The target is the N-acetylgalactosamine-specific PTS system EIIA component 2 from Enterobacterales, part of a bacterial sugar uptake system. The sequence used here may be one domain of it.

Target sequence: MLSIILTGHGGFASGMEKAMKQILGEQSQFIAIDFPETSSTALLTSQLEEAIAQLDCEDGIVFLTDLLGGTPFRVASTLAMQNRAVK

The binder begins as this 90-residue minibinder: SNRIDILTRMVLSQVNAINLVLDDPDAASDVPALKIFIVILERLIEIIEEVGRRLEEEGELSEEDRRIVESLKRRAERVLREAREALARQ

Here is the predicted structure of the unmutated complex.
Amino acid sequence: MLSIILTGHGGFASGMEKAMKQILGEQSQFIAIDFPETSSTALLTSQLEEAIAQLDCEDGIVFLTDLLGGTPFRVASTLAMQNRAVK
Amino acid sequence: SNRIDILTRMVLSQVNAINLVLDDPDAASDVPALKIFIVILERLIEIIEEVGRRLEEEGELSEEDRRIVESLKRRAERVLREAREALARQ
């Protein structure tokens, strides 16, 4: 079963996660990681690394980001190159 | 406009990633993943429509920007249709 990590500026990822829970219930293969103004590239990288470690990597991980070329996109792309994730 | 550029980056980031994943037969048969993609795509279409509506109300939606909004919506709708068809085959 594919795992999905959604990350984005502000509350984008957590807002989508709330809609997901209301429509589909809890999803064990889906993790939302926000990138608010109080965050940093280093913190986001650490949070994404932790999320990857929690997931079953055998079937692959898809990174979805809110903005092409933004900080979440660049961090996720770097981590995807280090793992079997598909972007 | 700047807001249309941001919308374009948002839509392309997610819609293109989902479209590429759906080209993989294993992913296209993963029912939980398909349902998640459908929720994301439906929400993105709502966002495209809302941004377009707000910019038009503000008088800031040029003819070029209108074409971009419509193109983004068509792209998201095409991928949504593909995801729904994949789910229906399961």

The site on the target combines a helical face (including Phe12, Met16, Met20 and Leu24), strands (including Ile4, Leu64 and Thr65), the N-terminus, and a loop from Asp66 to Gly70. All structures and binding outcomes here come from evaluating computer-modelled interfaces, not from measurement. Each trial makes a replacement in the best design so far, the incumbent, and is compared with it.

Does the binder bind the target better with R9E?

Prediction: No, about the same, so the starting design stays. In the binder's first helix, Arg9 rests against target Leu68 and hydrogen-bonds to its backbone. Glu9 only grazes that loop, and binder Ser13 loses a hydrogen bond to target Thr65. The contacts do not explain why these losses cost so little.

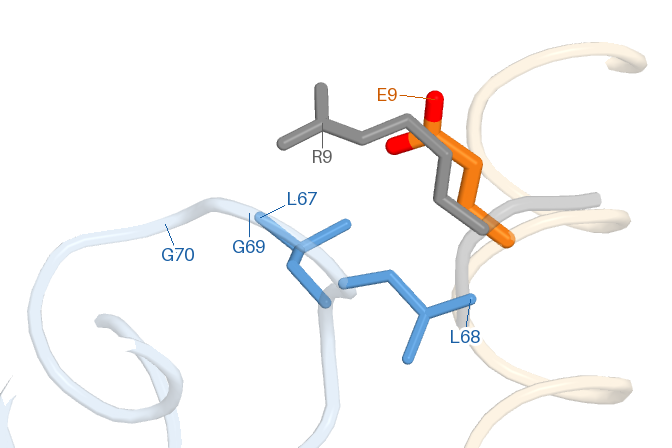
R9E beside target Leu67, Leu68, Gly69 and Gly70, with the old side chain gray, the new one orange and target residues blue. Each close-up shows one of several predicted models, with close polar atoms joined by dashes; the text counts only contacts that most of the models share.

Judge the P32Q variant: does binding to the target drop?

Prediction: No, it holds steady, and the incumbent is unchanged. Pro32, in the binder's third helix, lies against target Met1. Glutamine keeps that contact and adds a hydrogen bond to target Gln27, which may do little more than replace bonds to water.

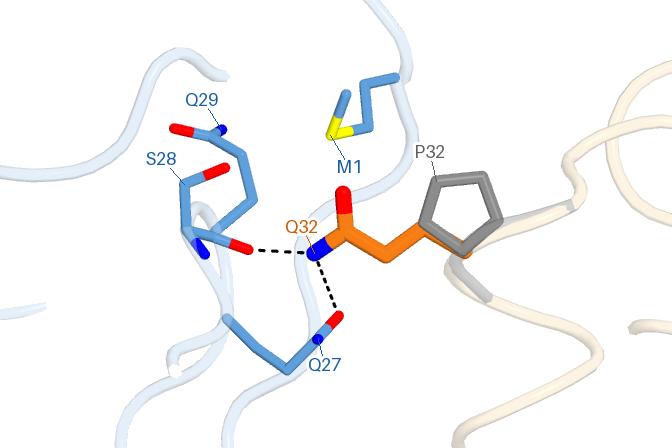
P32Q with target Met1, Gln27, Ser28 and Gln29.

Can L12D be regarded as beneficial for engagement of the target?

Prediction: Yes, it is beneficial, and it joins the incumbent. Leucine and aspartate alike only brush target Leu68 from the binder's first helix. Nearby, binder Arg9 gains contact with target Leu67, while binder Met10 and Gln14 lose contact with target Asp66 and Phe12, respectively. The helix may settle differently, though no single contact accounts for the gain.

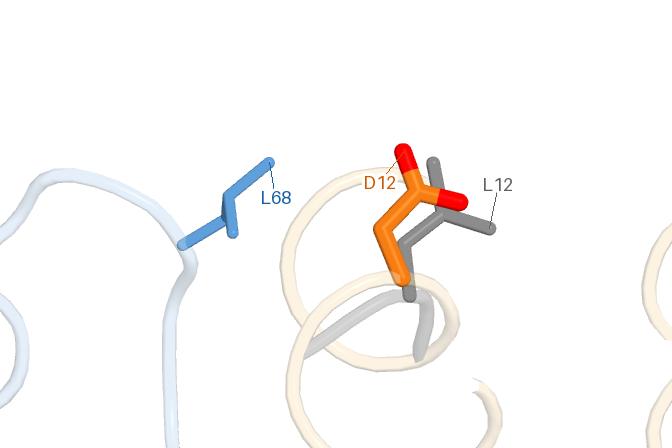
L12D with target Leu68.

If R9M were the only difference from the incumbent, would binding remain the same?

Prediction: No, it would decrease sharply, so arginine stays. Binder Arg9 now lies against target Leu67 and hydrogen-bonds to the backbone of target Leu68. Methionine lacks arginine's side-chain donors, but this variant cannot be placed reliably on the target, leaving the cause uncertain. Loss of positive charge alone is a poor explanation, since glutamate is tolerated in the starting design.

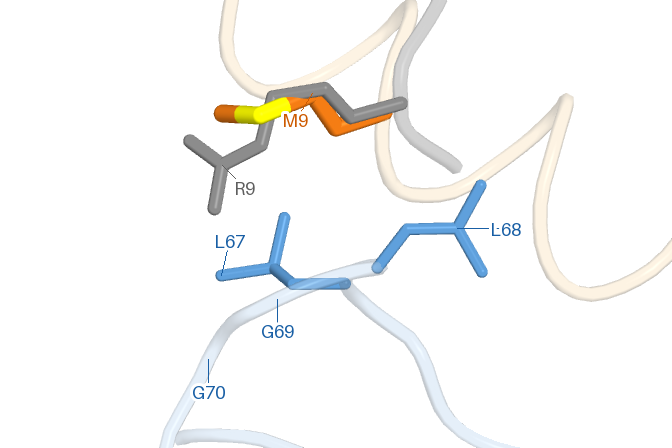
R9M with target Leu67, Leu68, Gly69 and Gly70.

Before T8I goes on the order sheet, does it hurt binding to the target?

Prediction: No, it actually helps, and it is carried forward with L12D. Neither threonine nor isoleucine makes lasting contact with the target from this spot in the binder's first helix. Isoleucine suits a helix better and might steady the segment, but the contacts offer no explanation.

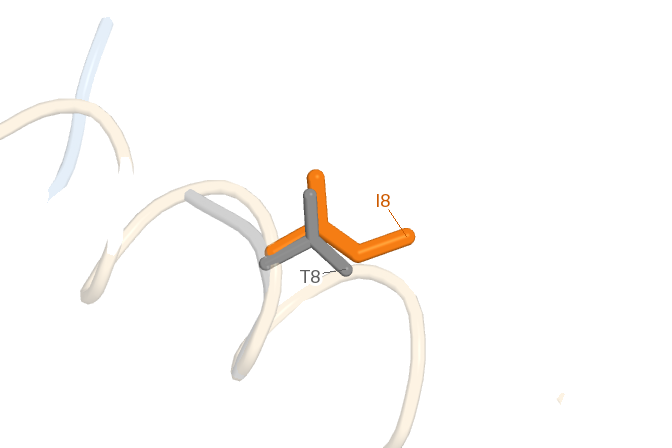
T8I, with no target residue near enough to draw.

Does the binder bind the target better with M10L?

Prediction: No, much worse, and the incumbent stands. Met10 in the binder's first helix leans on target Leu67, whereas leucine meets target Phe12. Binder Arg9 and Gln14 lose hydrogen bonds to the target loop's backbone, and binder Asp12 leaves target Leu68. A new contact between binder Ala17 and target Lys87 apparently does not compensate. The branched side chain may fit the loop less well than flexible methionine.

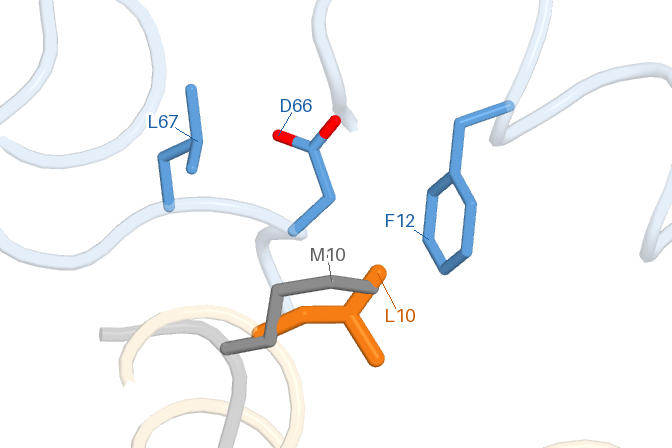
M10L with target Phe12, Asp66 and Leu67.

Judge the L20M variant: does binding drop?

Prediction: No, it holds steady, and leucine is kept. Neither side chain at this position in the binder's first helix touches the target consistently, so exchanging one hydrophobic group for another probably leaves the interface much as it is.

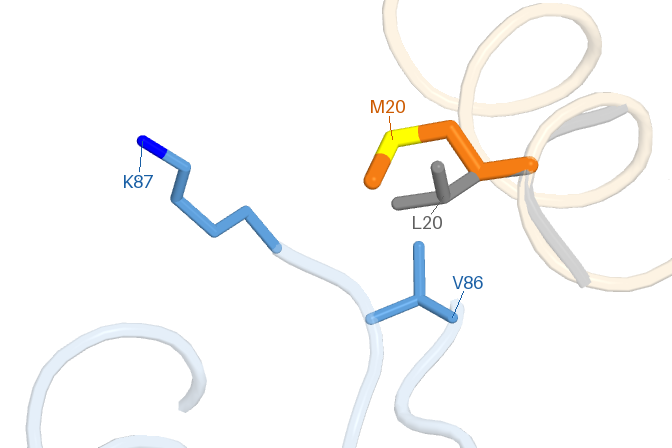
L20M with target Val86 and Lys87.

Can R9N be regarded as beneficial for engaging the target?

Prediction: No, it is detrimental, and it is set aside. Binder Asn9 touches target Leu67 and Leu68 and still bonds to the latter's backbone, but loses the backbone-to-backbone hydrogen bond that Arg9 makes. Binder Met10 also shifts from target Leu67 to Phe12, and binder Gln14 moves its hydrogen bond from target Asp66 to Thr65. Given the neutral R9E result, arginine's value may depend on the replacements adopted since.

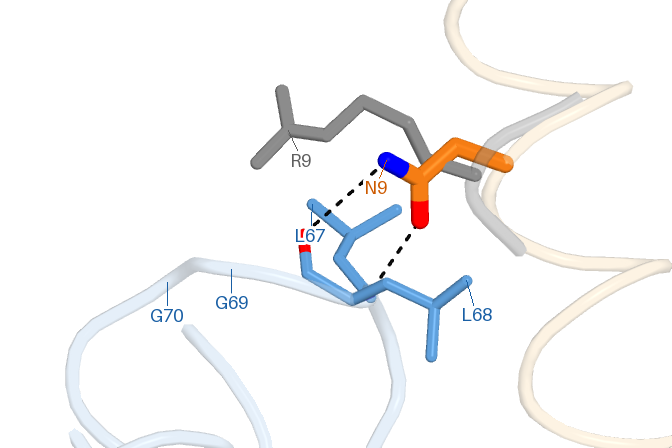
R9N with target Leu67, Leu68, Gly69 and Gly70.

If S13D were the only difference from the incumbent, would binding remain the same?

Prediction: No, it would decrease greatly, so serine stays. Ser13, in the binder's first helix, hydrogen-bonds to the backbone and side chain of target Thr65 while nestling against target Leu67 and Leu68. Aspartate makes only glancing contacts, and binder Arg9 loses its hold on the loop. A larger, charged group seems ill suited to this snug, partly hydrophobic spot near target Asp66.

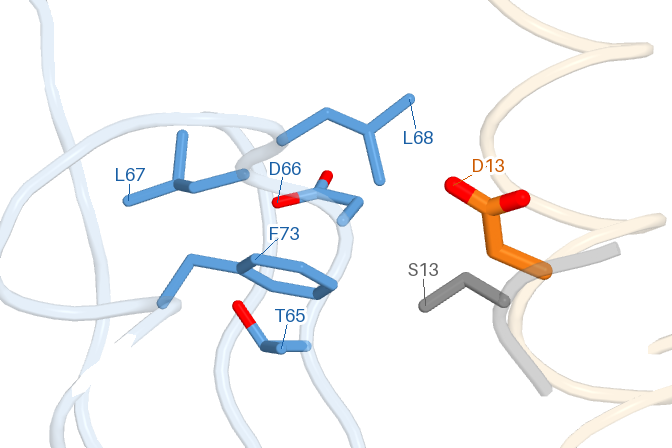
S13D with target Thr65, Asp66, Leu67, Leu68 and Phe73.

Before I47H is ordered, does it hurt binding?

Prediction: No, it helps a great deal, and it joins L12D and T8I in the incumbent. Neither isoleucine nor histidine keeps contact with the target from this position in the binder's third helix. Binder Gln14 regains its contact with target Phe12, suggesting an indirect effect, but the size of the gain is unexplained.

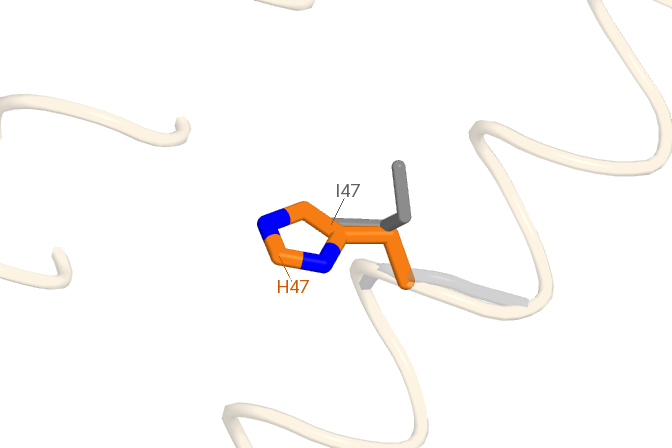
I47H, with no target residue near enough to draw.

Does the binder bind the target better with K35F?

Prediction: No, far worse, and lysine remains. Lys35 in the binder's third helix rests on target Leu24, presumably through its hydrocarbon stem. The phenylalanine variant yields no dependable bound arrangement, so contacts cannot show whether the rigid ring or the lost charge is responsible.

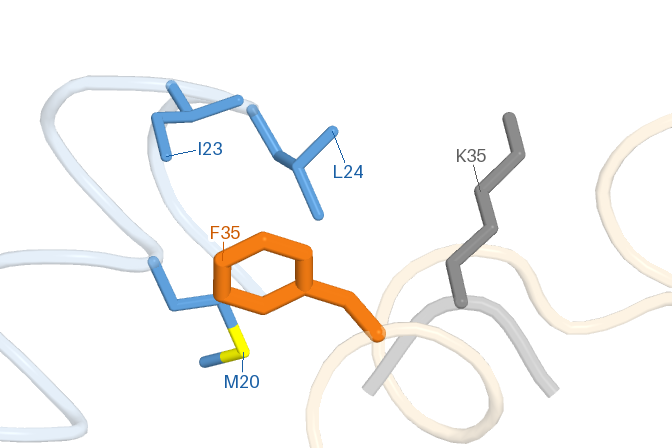
K35F with target Met20, Ile23 and Leu24.

Judge the D30V variant: does binding to the target drop?

Prediction: Yes, it drops steeply, and the incumbent holds. Asp30, in a binder loop, sits against target Met1 and Leu2 and hydrogen-bonds to the latter's backbone. Valine, whose side chain cannot hydrogen-bond, only skims target Leu2. New bonds elsewhere, including one from binder Ser29 to target Leu2, seem unable to replace this polar anchor.

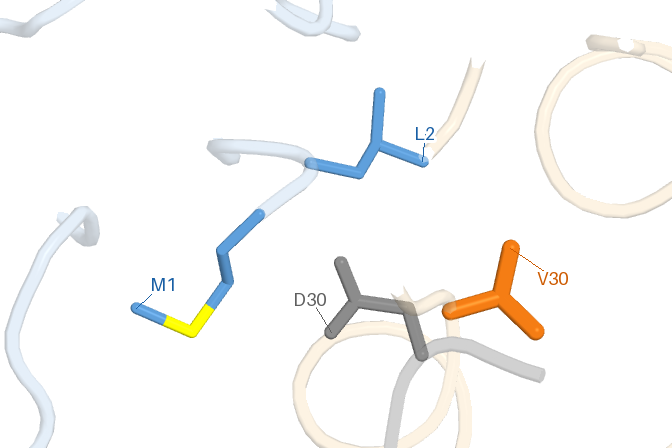
D30V with target Met1 and Leu2.

Can I18L be regarded as beneficial for engagement of the target?

Prediction: No, it is detrimental, and isoleucine is retained. Ile18 in the binder's first helix hardly reaches target Leu64, while leucine presses against it. The fuller contact does not explain the loss, though the altered branching might disturb the binder's own packing.

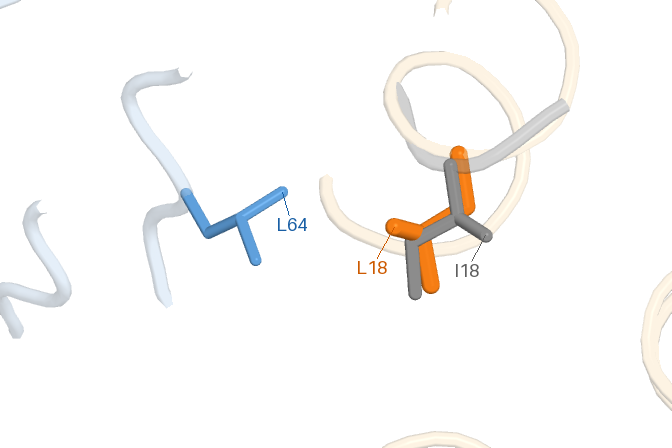
I18L with target Leu64.

If M10Y were the only difference from the incumbent, would binding stay the same?

Prediction: No, it would decrease sharply, so methionine stays. Where binder Met10 contacts target Leu67, tyrosine lies against target Phe12 and Asp66, and binder Gln14 loses its interactions with those same residues. As with M10L, a side chain that turns toward target Phe12 appears to unsettle the grip on the loop.

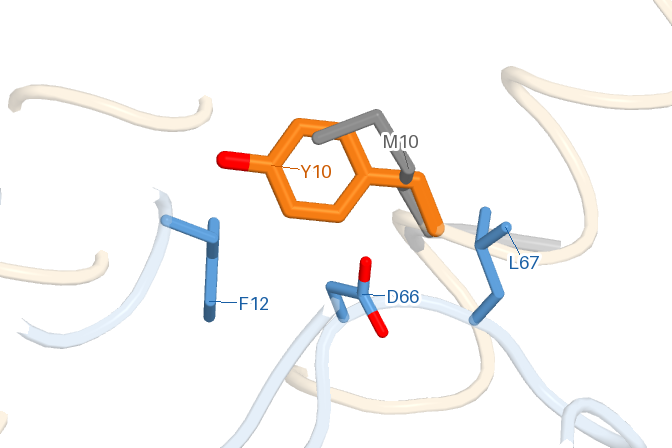
M10Y with target Phe12, Asp66 and Leu67.

Before R43L goes on the order sheet, does it hurt binding?

Prediction: Yes, binding suffers, and the replacement is dropped. Arg43 in the binder's third helix spans target Met16 and Ala19. Leucine reaches only the methionine, and binder Gln14 parts from target Phe12. Length may matter more here than hydrophobicity.

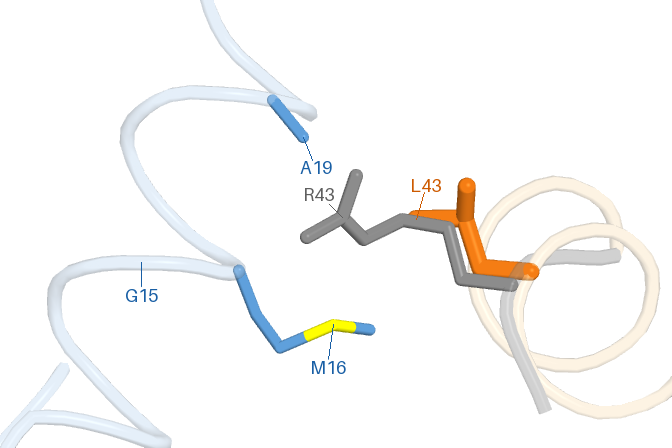
R43L with target Gly15, Met16 and Ala19.

Does the binder bind the target better with F37V?

Prediction: No, worse, so phenylalanine is kept. Phe37 in the binder's third helix covers Ile4 and Leu64 on the target's strands, whereas valine scarcely reaches target Ile4. Binder Gln14 and Ala17 pick up contact with target Leu64, but probably cannot fill the space left by the ring.

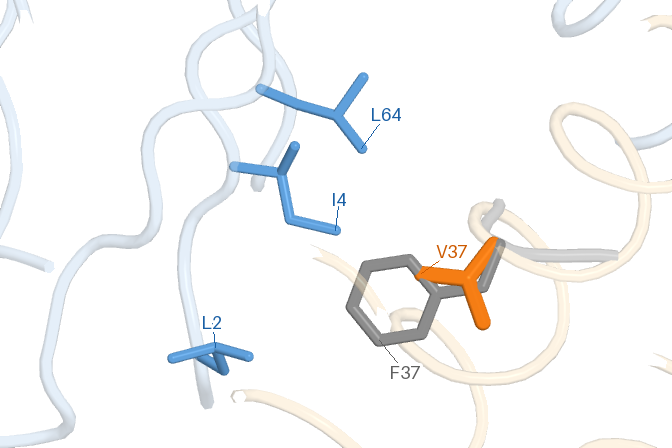
F37V with target Leu2, Ile4 and Leu64.

Judge the S13N variant: does binding drop?

Prediction: Yes, it drops a long way, and serine remains. Binder Asn13 keeps serine's hydrogen bonds to target Thr65 and its contacts with target Leu67 and Leu68. Only the contact of binder Asp12 with target Leu68 disappears, which hardly explains so large a loss. Together with S13D, this suggests that size matters here even without charge.

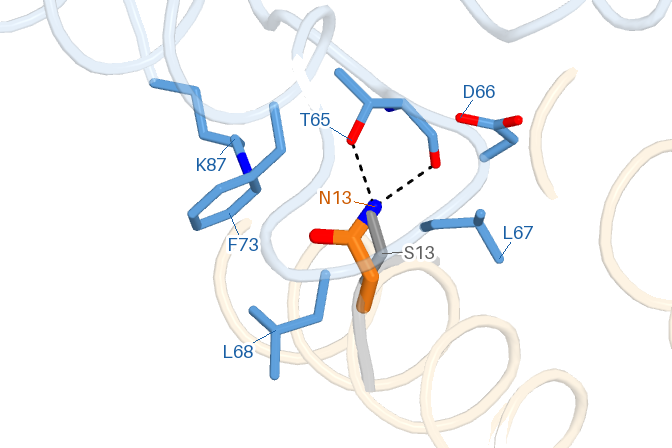
S13N with target Thr65, Asp66, Leu67, Leu68, Phe73 and Lys87.

The best design overall carries T8I, L12D and I47H. Its interface is modelled with confidence, and it is predicted to bind far better than the starting design.

Final sequence: SNRIDILIRMVDSQVNAINLVLDDPDAASDVPALKIFIVILERLIEHIEEVGRRLEEEGELSEEDRRIVESLKRRAERVLREAREALARQ

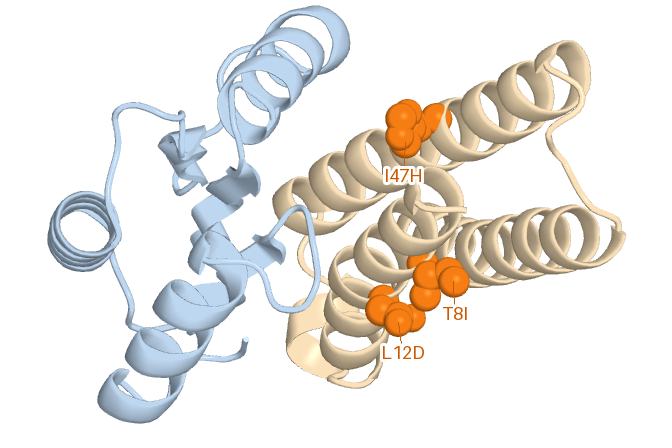
The whole final complex, with the target pale blue, the binder pale orange and side chains that differ from the start as orange spheres.

The predictions favor a binder whose first helix fits closely along target Thr65 to Leu68. On the binder, that means a small hydroxyl side chain at 13, flexible methionine at 10 and, in the improved designs, arginine at 9, with Gln14 bonding to the target backbone. They also favor aspartate at binder position 30 to hold the target's N-terminus. In the binder's third helix, they prefer a large aromatic at 37 over the target's strands and long, charged side chains at 35 and 43. Binder Ile36, Val39 and Ile40 cover the hydrophobic patch around target Met20, though no trial tests them.

The predicted gains lie at or beyond the edge of the interface, with binder Ile8, Asp12 and His47. At the binder's established contacts, the predictions argue against enlarging Ser13, putting a branched or aromatic residue at 10, shrinking Phe37, or trading Asp30, Lys35 or Arg43 for hydrophobic residues. They also favor isoleucine over leucine at 18, even though leucine touches the target more.